Researcher: The target is the oxygen regulatory protein NreC from Bacillota: MLFDPGVTVKIVKAFNSINNEKQDKVEKDNDKLELLTAREKEVAKLIATGKSNKEICNLLFLTEGTVKNYVTRILEKLELNSRTELAVFISKGDI

The starting binder is a nanobody, numbered sequentially along its chain: DVQLQASGGGSVQAGGSLRLSCVASQNISSFFGVGWYRQVPGSQRERVALIMDDRTSYAGSVEGRFTISRDNAKNSIYLQMNNLKPEDSAVYYCRAVTDPFYWGQGTQVTVSS

Folding the sequences together gives this model.
Amino acid sequence: MLFDPGVTVKIVKAFNSINNEKQDKVEKDNDKLELLTAREKEVAKLIATGKSNKEICNLLFLTEGTVKNYVTRILEKLELNSRTELAVFISKGDI
Amino acid sequence: DVQLQASGGGSVQAGGSLRLSCVASQNISSFFGVGWYRQVPGSQRERVALIMDDRTSYAGSVEGRFTISRDNAKNSIYLQMNNLKPEDSAVYYCRAVTDPFYWGQGTQVTVSS
Repeated sequence: MLFDPGVTVKIVKAFNSINNEKQDKVEKDNDKLELLTAREKEVAKLIATGKSNKEICNLLFLTEGTVKNYVTRILEKLELNSRTELAVFISKGDI
Repeated sequence: DVQLQASGGGSVQAGGSLRLSCVASQNISSFFGVGWYRQVPGSQRERVALIMDDRTSYAGSVEGRFTISRDNAKNSIYLQMNNLKPEDSAVYYCRAVTDPFYWGQGTQVTVSS
């Protein structure tokens, strides 16, 4: 039993449009992520997993002031306004 | 508190140039970075340019046309805008990357076709 070729083409076009939008967003987000240093990526990943500043201090051997400075730098580079936005941003991306 | 005063905006024909200046109330060498943002009414502020970690970054829409620079001795941040387009019309704000931060008054740039 064969599918209608016209329906198949519409499904493929819709799928490709959705994938292209996702690819464009990923490319823009990846451009921002390249501004992060390796240490900043480590801090960002820990924030996305729900670690507190104190936990990050213990894991990375940093002071709370240094962790706050990293958060400030990360938020600026990624154009985000809050720790919550950062956690969401990292959870949706692949870093 | 950090205070920033942006100036140098104005009206210009498409293809023209403007140079924005921003004077900071604190020594800008102590900031993590410096940048320029712009906002059109009804939209979110958009980052235009950033200097951080001795690297520069530009929005794709302005790359090759805009140049960010800073002069630590004058506590000043600059944005040279060349080959201006009508879509560059916005209020421009400078930004110190520090905690806490302050959004002062911006400077209006209007580009007519």

Modeller: Every structure and binding verdict here comes from computation rather than experiment.

Researcher: The first round is Phe32Val/Ser57Trp. Binder Phe32, in CDR1, rests on target Asn69, Thr72 and Arg73, and Ser57, in CDR2, on target Leu35. What happens to binding?

Modeller: Predicted binding increases, so both replacements stay. Val32 keeps the Thr72 and Arg73 contacts, and Trp57 may cover hydrophobic Leu35 better, though their contributions can't be separated. Binder Arg47 gains a salt bridge to target Glu76, Leu50 packs against that glutamate, and Phe101 meets target Thr72.

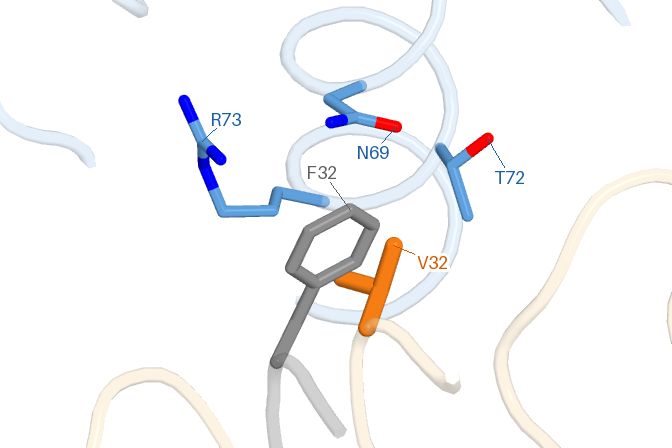
Phe32Val beside target Asn69, Thr72 and Arg73, with the old side chain gray, the new orange and target residues blue. Throughout, dashed lines are the polar contacts of just the one model drawn; the description keeps to bonds found in a majority of the models.

Researcher: What is your verdict on Asp54Pro/Ala59Ile? Neither CDR2 residue consistently touches the target.

Modeller: Favourable; predicted binding goes up, and both carry forward. Pro54 grazes target Arg73, while Ile59 makes no lasting contact. Binder Asp53 trades its salt bridge with Arg73 for a backbone hydrogen bond and escapes the like charge of target Glu40. Binder Arg55 hydrogen-bonds to target Leu35's backbone. Proline may be reshaping the loop.

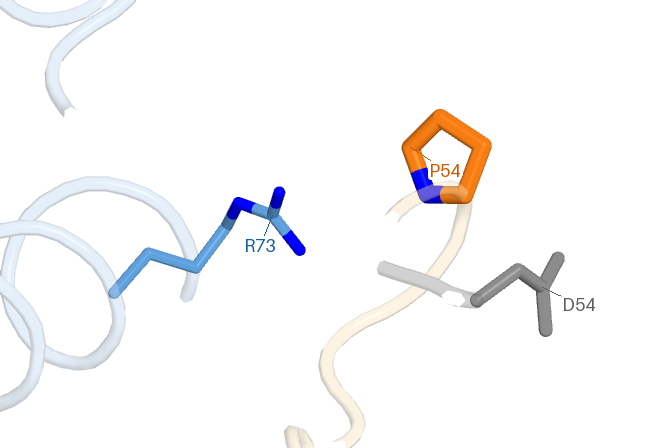
Asp54Pro beside target Arg73.

Researcher: Summarise Leu50Glu/Asp99Glu. Leu50, in CDR2, lies against target Glu76, and Asp99, in CDR3, brushes target Thr72.

Modeller: Essentially unaltered predicted binding, so neither is kept. Both contacts persist, but Glu50 puts like charges together, and binder Arg47 and Arg55 lose interactions. The contacts don't explain why this is tolerated.

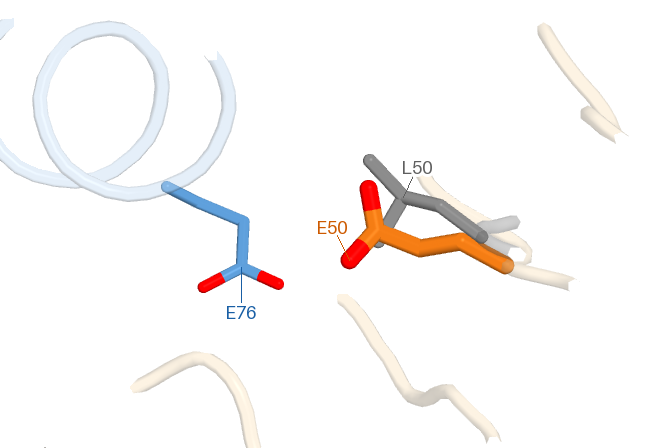
Leu50Glu beside target Glu76.

Researcher: Arg95, in CDR3, packs against target Glu76 and forms a salt bridge with it. Is binding lower or higher after Arg95Glu?

Modeller: Far lower in the prediction, with no reliable binding arrangement. Turning attraction to Glu76 into repulsion is the likely cause, and Arg95 stays.

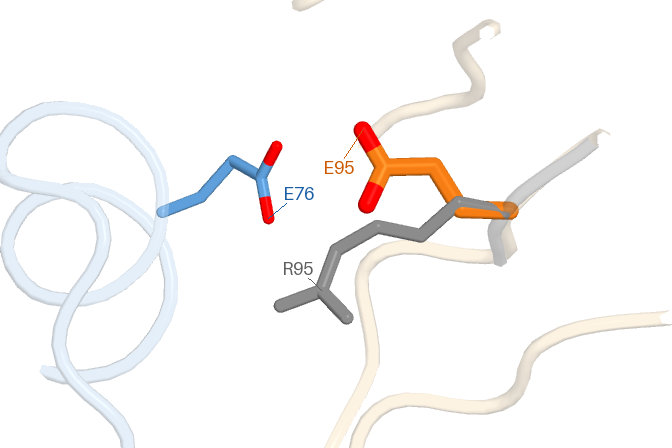
Arg95Glu laid onto the earlier pose, beside target Glu76.

Researcher: Suppose Asp53His/Asp99Glu comes in. Asp53 has its backbone hydrogen bond with target Arg73, and Asp99 skims target Thr72. What happens?

Modeller: Predicted binding decreases, so the pair is dropped. Both contacts survive, but binder Arg55 loses its bond to target Leu35. Asp99Glu was tolerated earlier, which casts suspicion on the bulkier histidine.

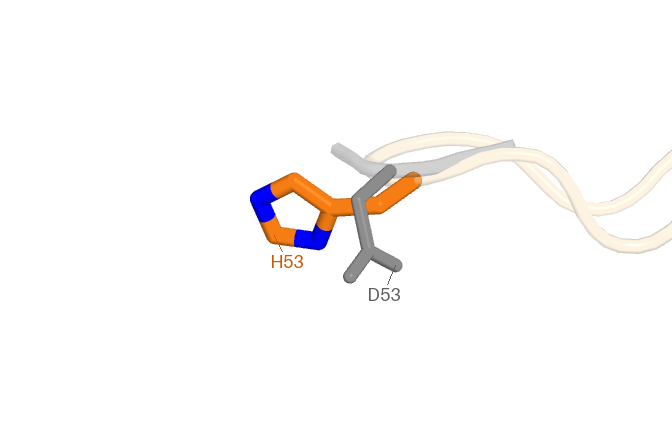
Asp53His, with no target residue near enough to draw.

Researcher: And your verdict on Met52Gly/Asp99Glu? Met52, in CDR2, nestles against target Arg73, Glu76 and Lys77, while Asp99 grazes target Thr72.

Modeller: Strongly unfavourable; predicted binding falls, and neither stays. No dependable pose emerges. Methionine probably covers the carbon-rich stems of those charged side chains, which glycine cannot do.

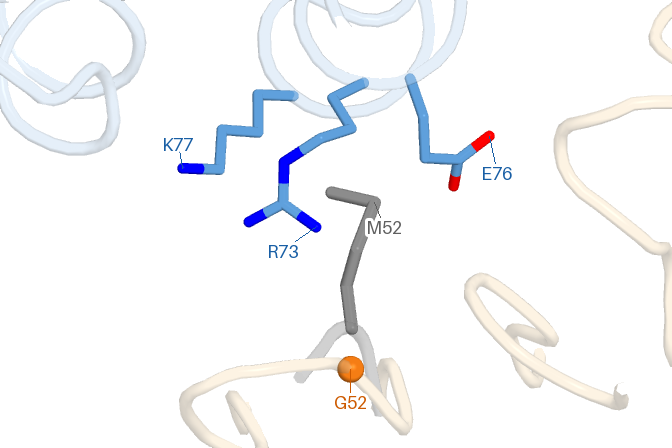
Met52Gly laid onto the earlier pose, beside target Arg73, Glu76 and Lys77.

Researcher: Sum up Leu50Val/Met52Ile. Both existing residues touch target Glu76, and Met52 also meets target Arg73 and Lys77.

Modeller: Greatly reduced predicted binding, so both are discarded. They keep the same partners, and binder Arg47 loses its packing against target Lys77, which hardly explains so large a drop. Perhaps side chains branching near the backbone fit poorly here.

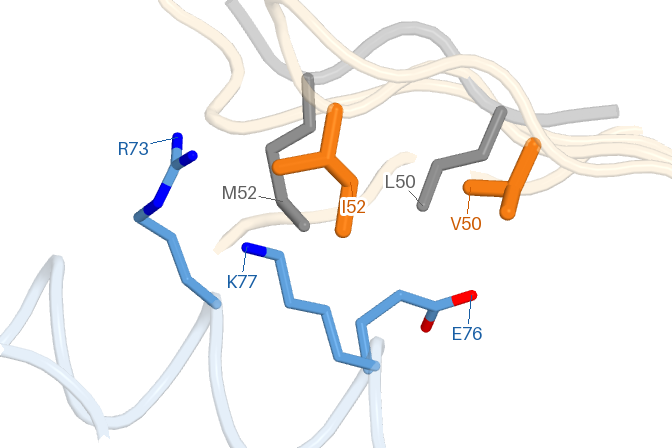
Leu50Val/Met52Ile beside target Arg73, Glu76 and Lys77.

Researcher: Is binding lower or higher after Arg55Tyr/Asp99Asn? Arg55, in CDR2, bonds to target Leu35's backbone, and Asp99 lightly touches target Thr72.

Modeller: Neither; it is predicted to be essentially the same, and the best design so far stands. Tyr55 leans on target Lys77, Asn99 remains peripheral, and binder Met52 gains a backbone hydrogen bond to target Arg73. These gains may offset the lost bond.

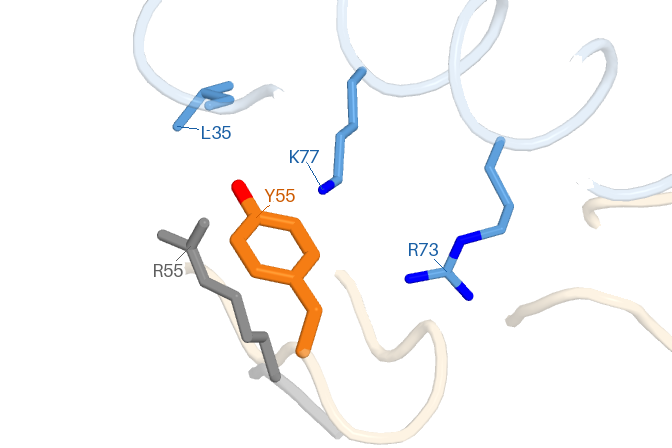
Arg55Tyr beside target Leu35, Arg73 and Lys77.

Researcher: Take Asp53Asn/Trp57Phe, where Asp53 has a backbone bond with target Arg73 and Trp57 covers target Leu35. What happens?

Modeller: Predicted binding stays put, and neither is adopted. Asn53 keeps the bond, suggesting the negative charge is dispensable. Phe57 reaches target Leu35 and Lys77, while binder Arg55 loses its hydrogen bond.

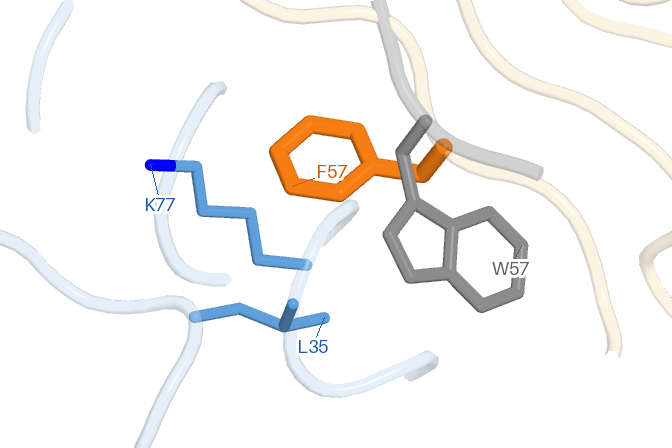
Trp57Phe beside target Leu35 and Lys77.

Researcher: How would you judge Leu50Ala/Arg95His? Both existing residues press against target Glu76, Arg95 with a salt bridge.

Modeller: Unfavourable; predicted binding drops sharply, and both are rejected. Ala50 loses contact, and His95 offers only a hydrogen bond to Glu76. The binder shifts, separating Met52 from target Arg73, and Arg55 and Trp57 from target Leu35. The shorter side chains probably loosen the hold around Glu76.

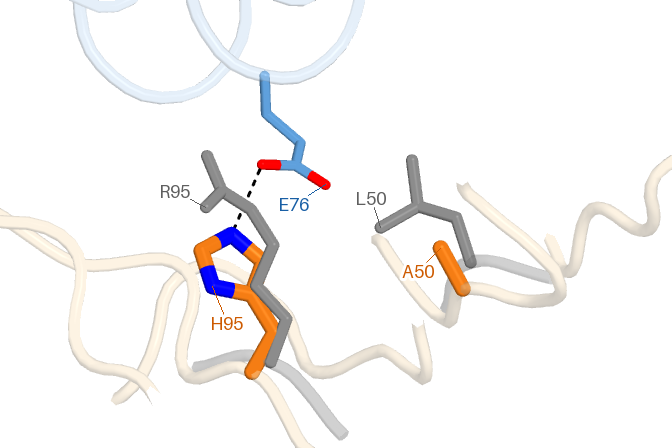
Leu50Ala/Arg95His beside target Glu76.

Researcher: Summarise Arg55Pro, which replaces the arginine bonded to target Leu35's backbone.

Modeller: Enhanced predicted binding, making this the best design so far. Pro55 only brushes target Leu35 and Lys77, but backbone hydrogen bonds appear between binder Met52 and target Arg73, and between binder Pro54 and target Arg73 and Lys77. Binder Asp53 loses its backbone bond, and Arg47 its bridge to target Glu76. A compact residue may let the loop settle better.

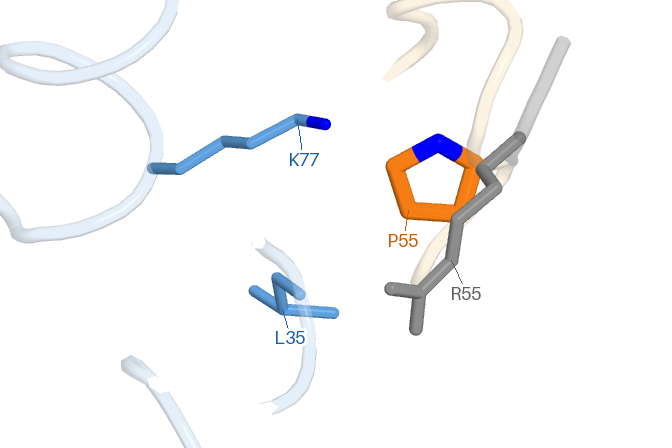
Arg55Pro beside target Leu35 and Lys77, with the old binder laid onto the new pose.

Researcher: Lower or higher after Met52Phe/Trp57Phe? Met52 lies against target Arg73, Glu76 and Lys77, and Trp57 against target Leu35.

Modeller: Predicted binding is much lower, so neither stays. The rings retain those partners, and Phe57 adds target Lys77, but the pose shifts. Backbone bonds vanish between binder position 52 and Arg73, and between binder Pro54 and Lys77. Since Phe57 was tolerated earlier, a rigid ring at 52 is the likelier problem.

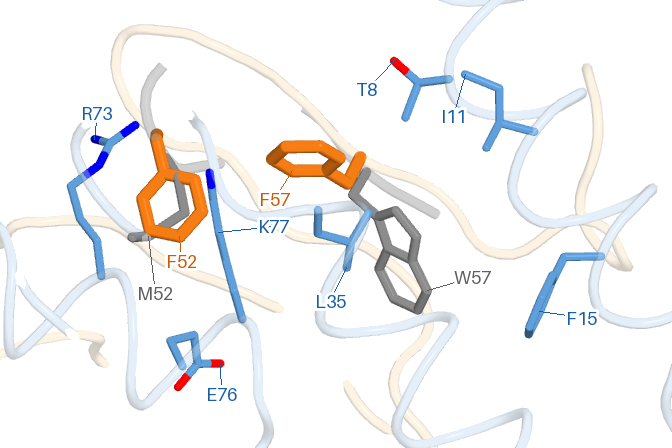
Met52Phe/Trp57Phe amid target residues including Leu35, Arg73, Glu76 and Lys77.

Researcher: What happens with Met52Phe/Pro55Arg? Met52 has those same three partners, and Pro55 skims target Leu35 and Lys77.

Modeller: Predicted binding decreases steeply, and the pair is dropped. There is no trustworthy pose to inspect. Phenylalanine again looks suspect, although undoing the helpful proline probably contributes.

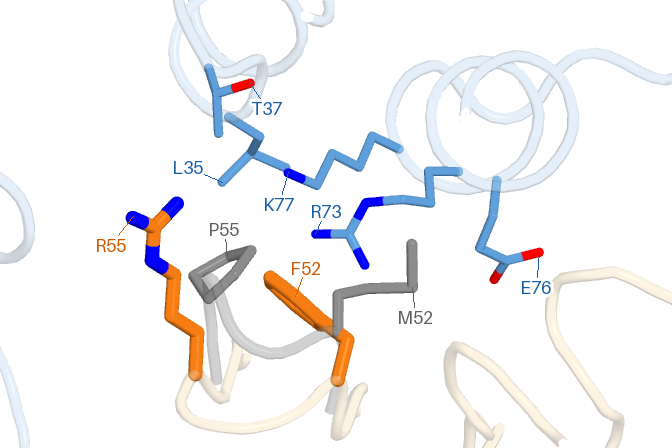
Met52Phe/Pro55Arg laid onto the earlier pose, beside target Leu35, Thr37, Arg73, Glu76 and Lys77.

Researcher: What verdict does Pro55Asp get, given proline's light touch on target Leu35 and Lys77?

Modeller: Neutral; predicted binding is flat, and Pro55 remains. Asp55 grazes target Arg73 and Lys77. The backbone bonds of binder Met52 and Pro54 disappear, while Asp53's bond and Arg47's bridge to target Glu76 return. The two networks appear comparable, so proline's rigidity seems inessential.

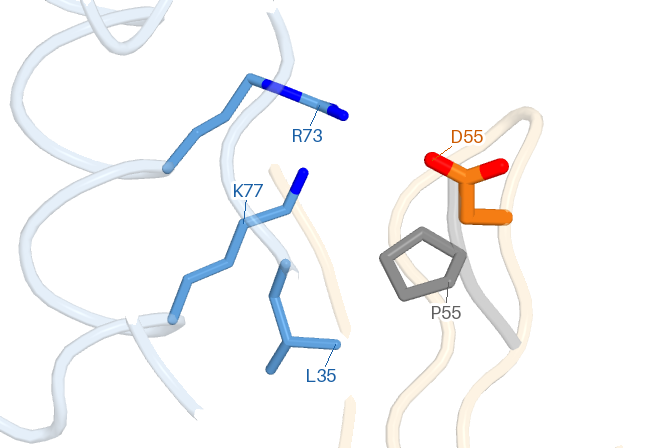
Pro55Asp beside target Leu35, Arg73 and Lys77.

Researcher: Sum up Arg95Trp, which replaces an arginine packed and salt-bridged against target Glu76.

Modeller: Severely reduced predicted binding, with no credible pose, so Arg95 stays. Bulk apparently cannot substitute for a long, positively charged side chain.

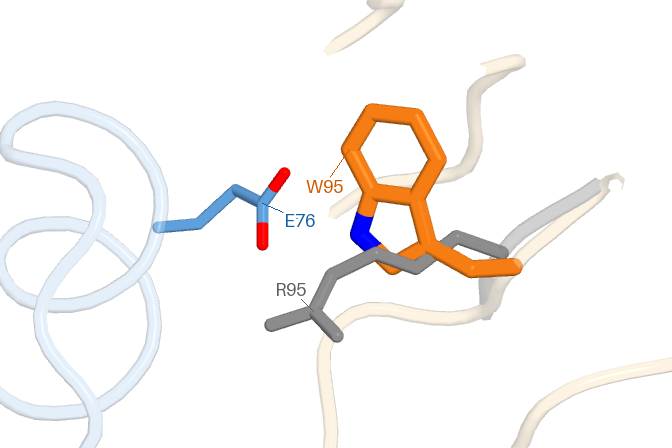
Arg95Trp laid onto the earlier pose, beside target Glu76.

Researcher: Is binding lower or higher after Asp53Arg/Asp99Pro? These aspartates only just reach target Arg73 and Thr72, respectively.

Modeller: Far lower, as modelled, and neither is kept. No convincing pose is found. Arg53 might repel target Arg73, or proline might distort CDR3; this round can't distinguish them.

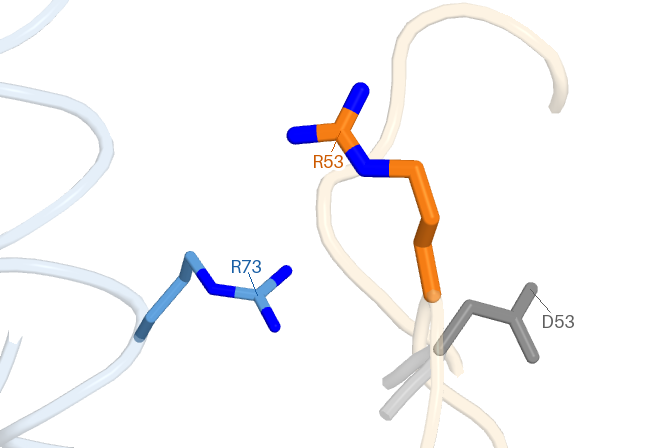
Asp53Arg laid onto the earlier pose, beside target Arg73.

Researcher: Consider Trp57Tyr/Thr98Leu. Trp57 covers target Leu35, and Thr98, in CDR3, brushes target Thr72. What happens?

Modeller: Predicted binding decreases, so both are dropped. Their contacts persist, and binder Pro55 even settles against Leu35, so the contacts leave this decline unexplained.

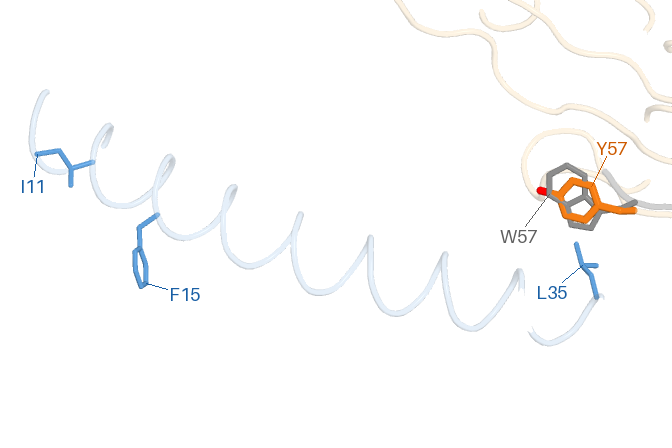
Trp57Tyr beside target Ile11, Phe15 and Leu35.

Researcher: Which design is best overall?

Modeller: The one carrying Phe32Val/Asp54Pro/Arg55Pro/Ser57Trp/Ala59Ile. It is predicted to bind far better than the start, with moderate confidence in its interface: DVQLQASGGGSVQAGGSLRLSCVASQNISSFVGVGWYRQVPGSQRERVALIMDPPTWYIGSVEGRFTISRDNAKNSIYLQMNNLKPEDSAVYYCRAVTDPFYWGQGTQVTVSS

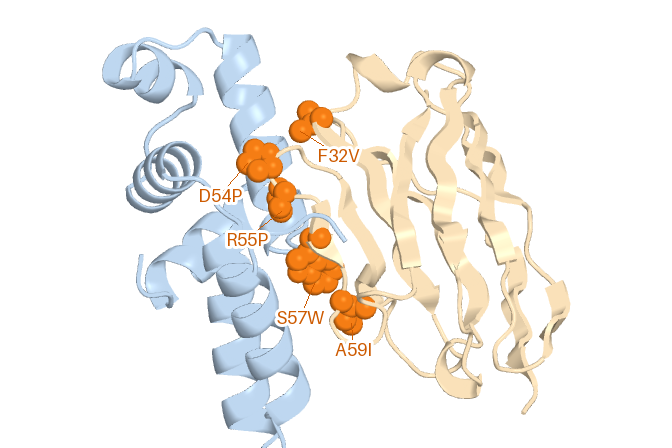
The final complex, with the target pale blue, the binder pale orange and side chains differing from the start as orange spheres.

Researcher: What does this target want from a binder?

Modeller: The predictions favour surrounding Glu76 on the target's helix, with a salt bridge from binder Arg95, a hydrogen bond from Tyr37, and packing from Leu50, Met52, Val97 and Phe101. Framework Arg47 adds a salt bridge to target Glu79.

In CDR2, they favour flexible methionine at 52 against target Arg73, Glu76 and Lys77, and compact proline or aspartate at 55. Tryptophan at 57 over target Leu35, valine at 32 and proline at 54 also belong to improved designs, though each arrived in a pair.

They argue most directly against losing Arg95's positive charge. Paired replacements also caution against glycine, branched or aromatic residues at binder position 52, shorter side chains at 50, and histidine or arginine at 53.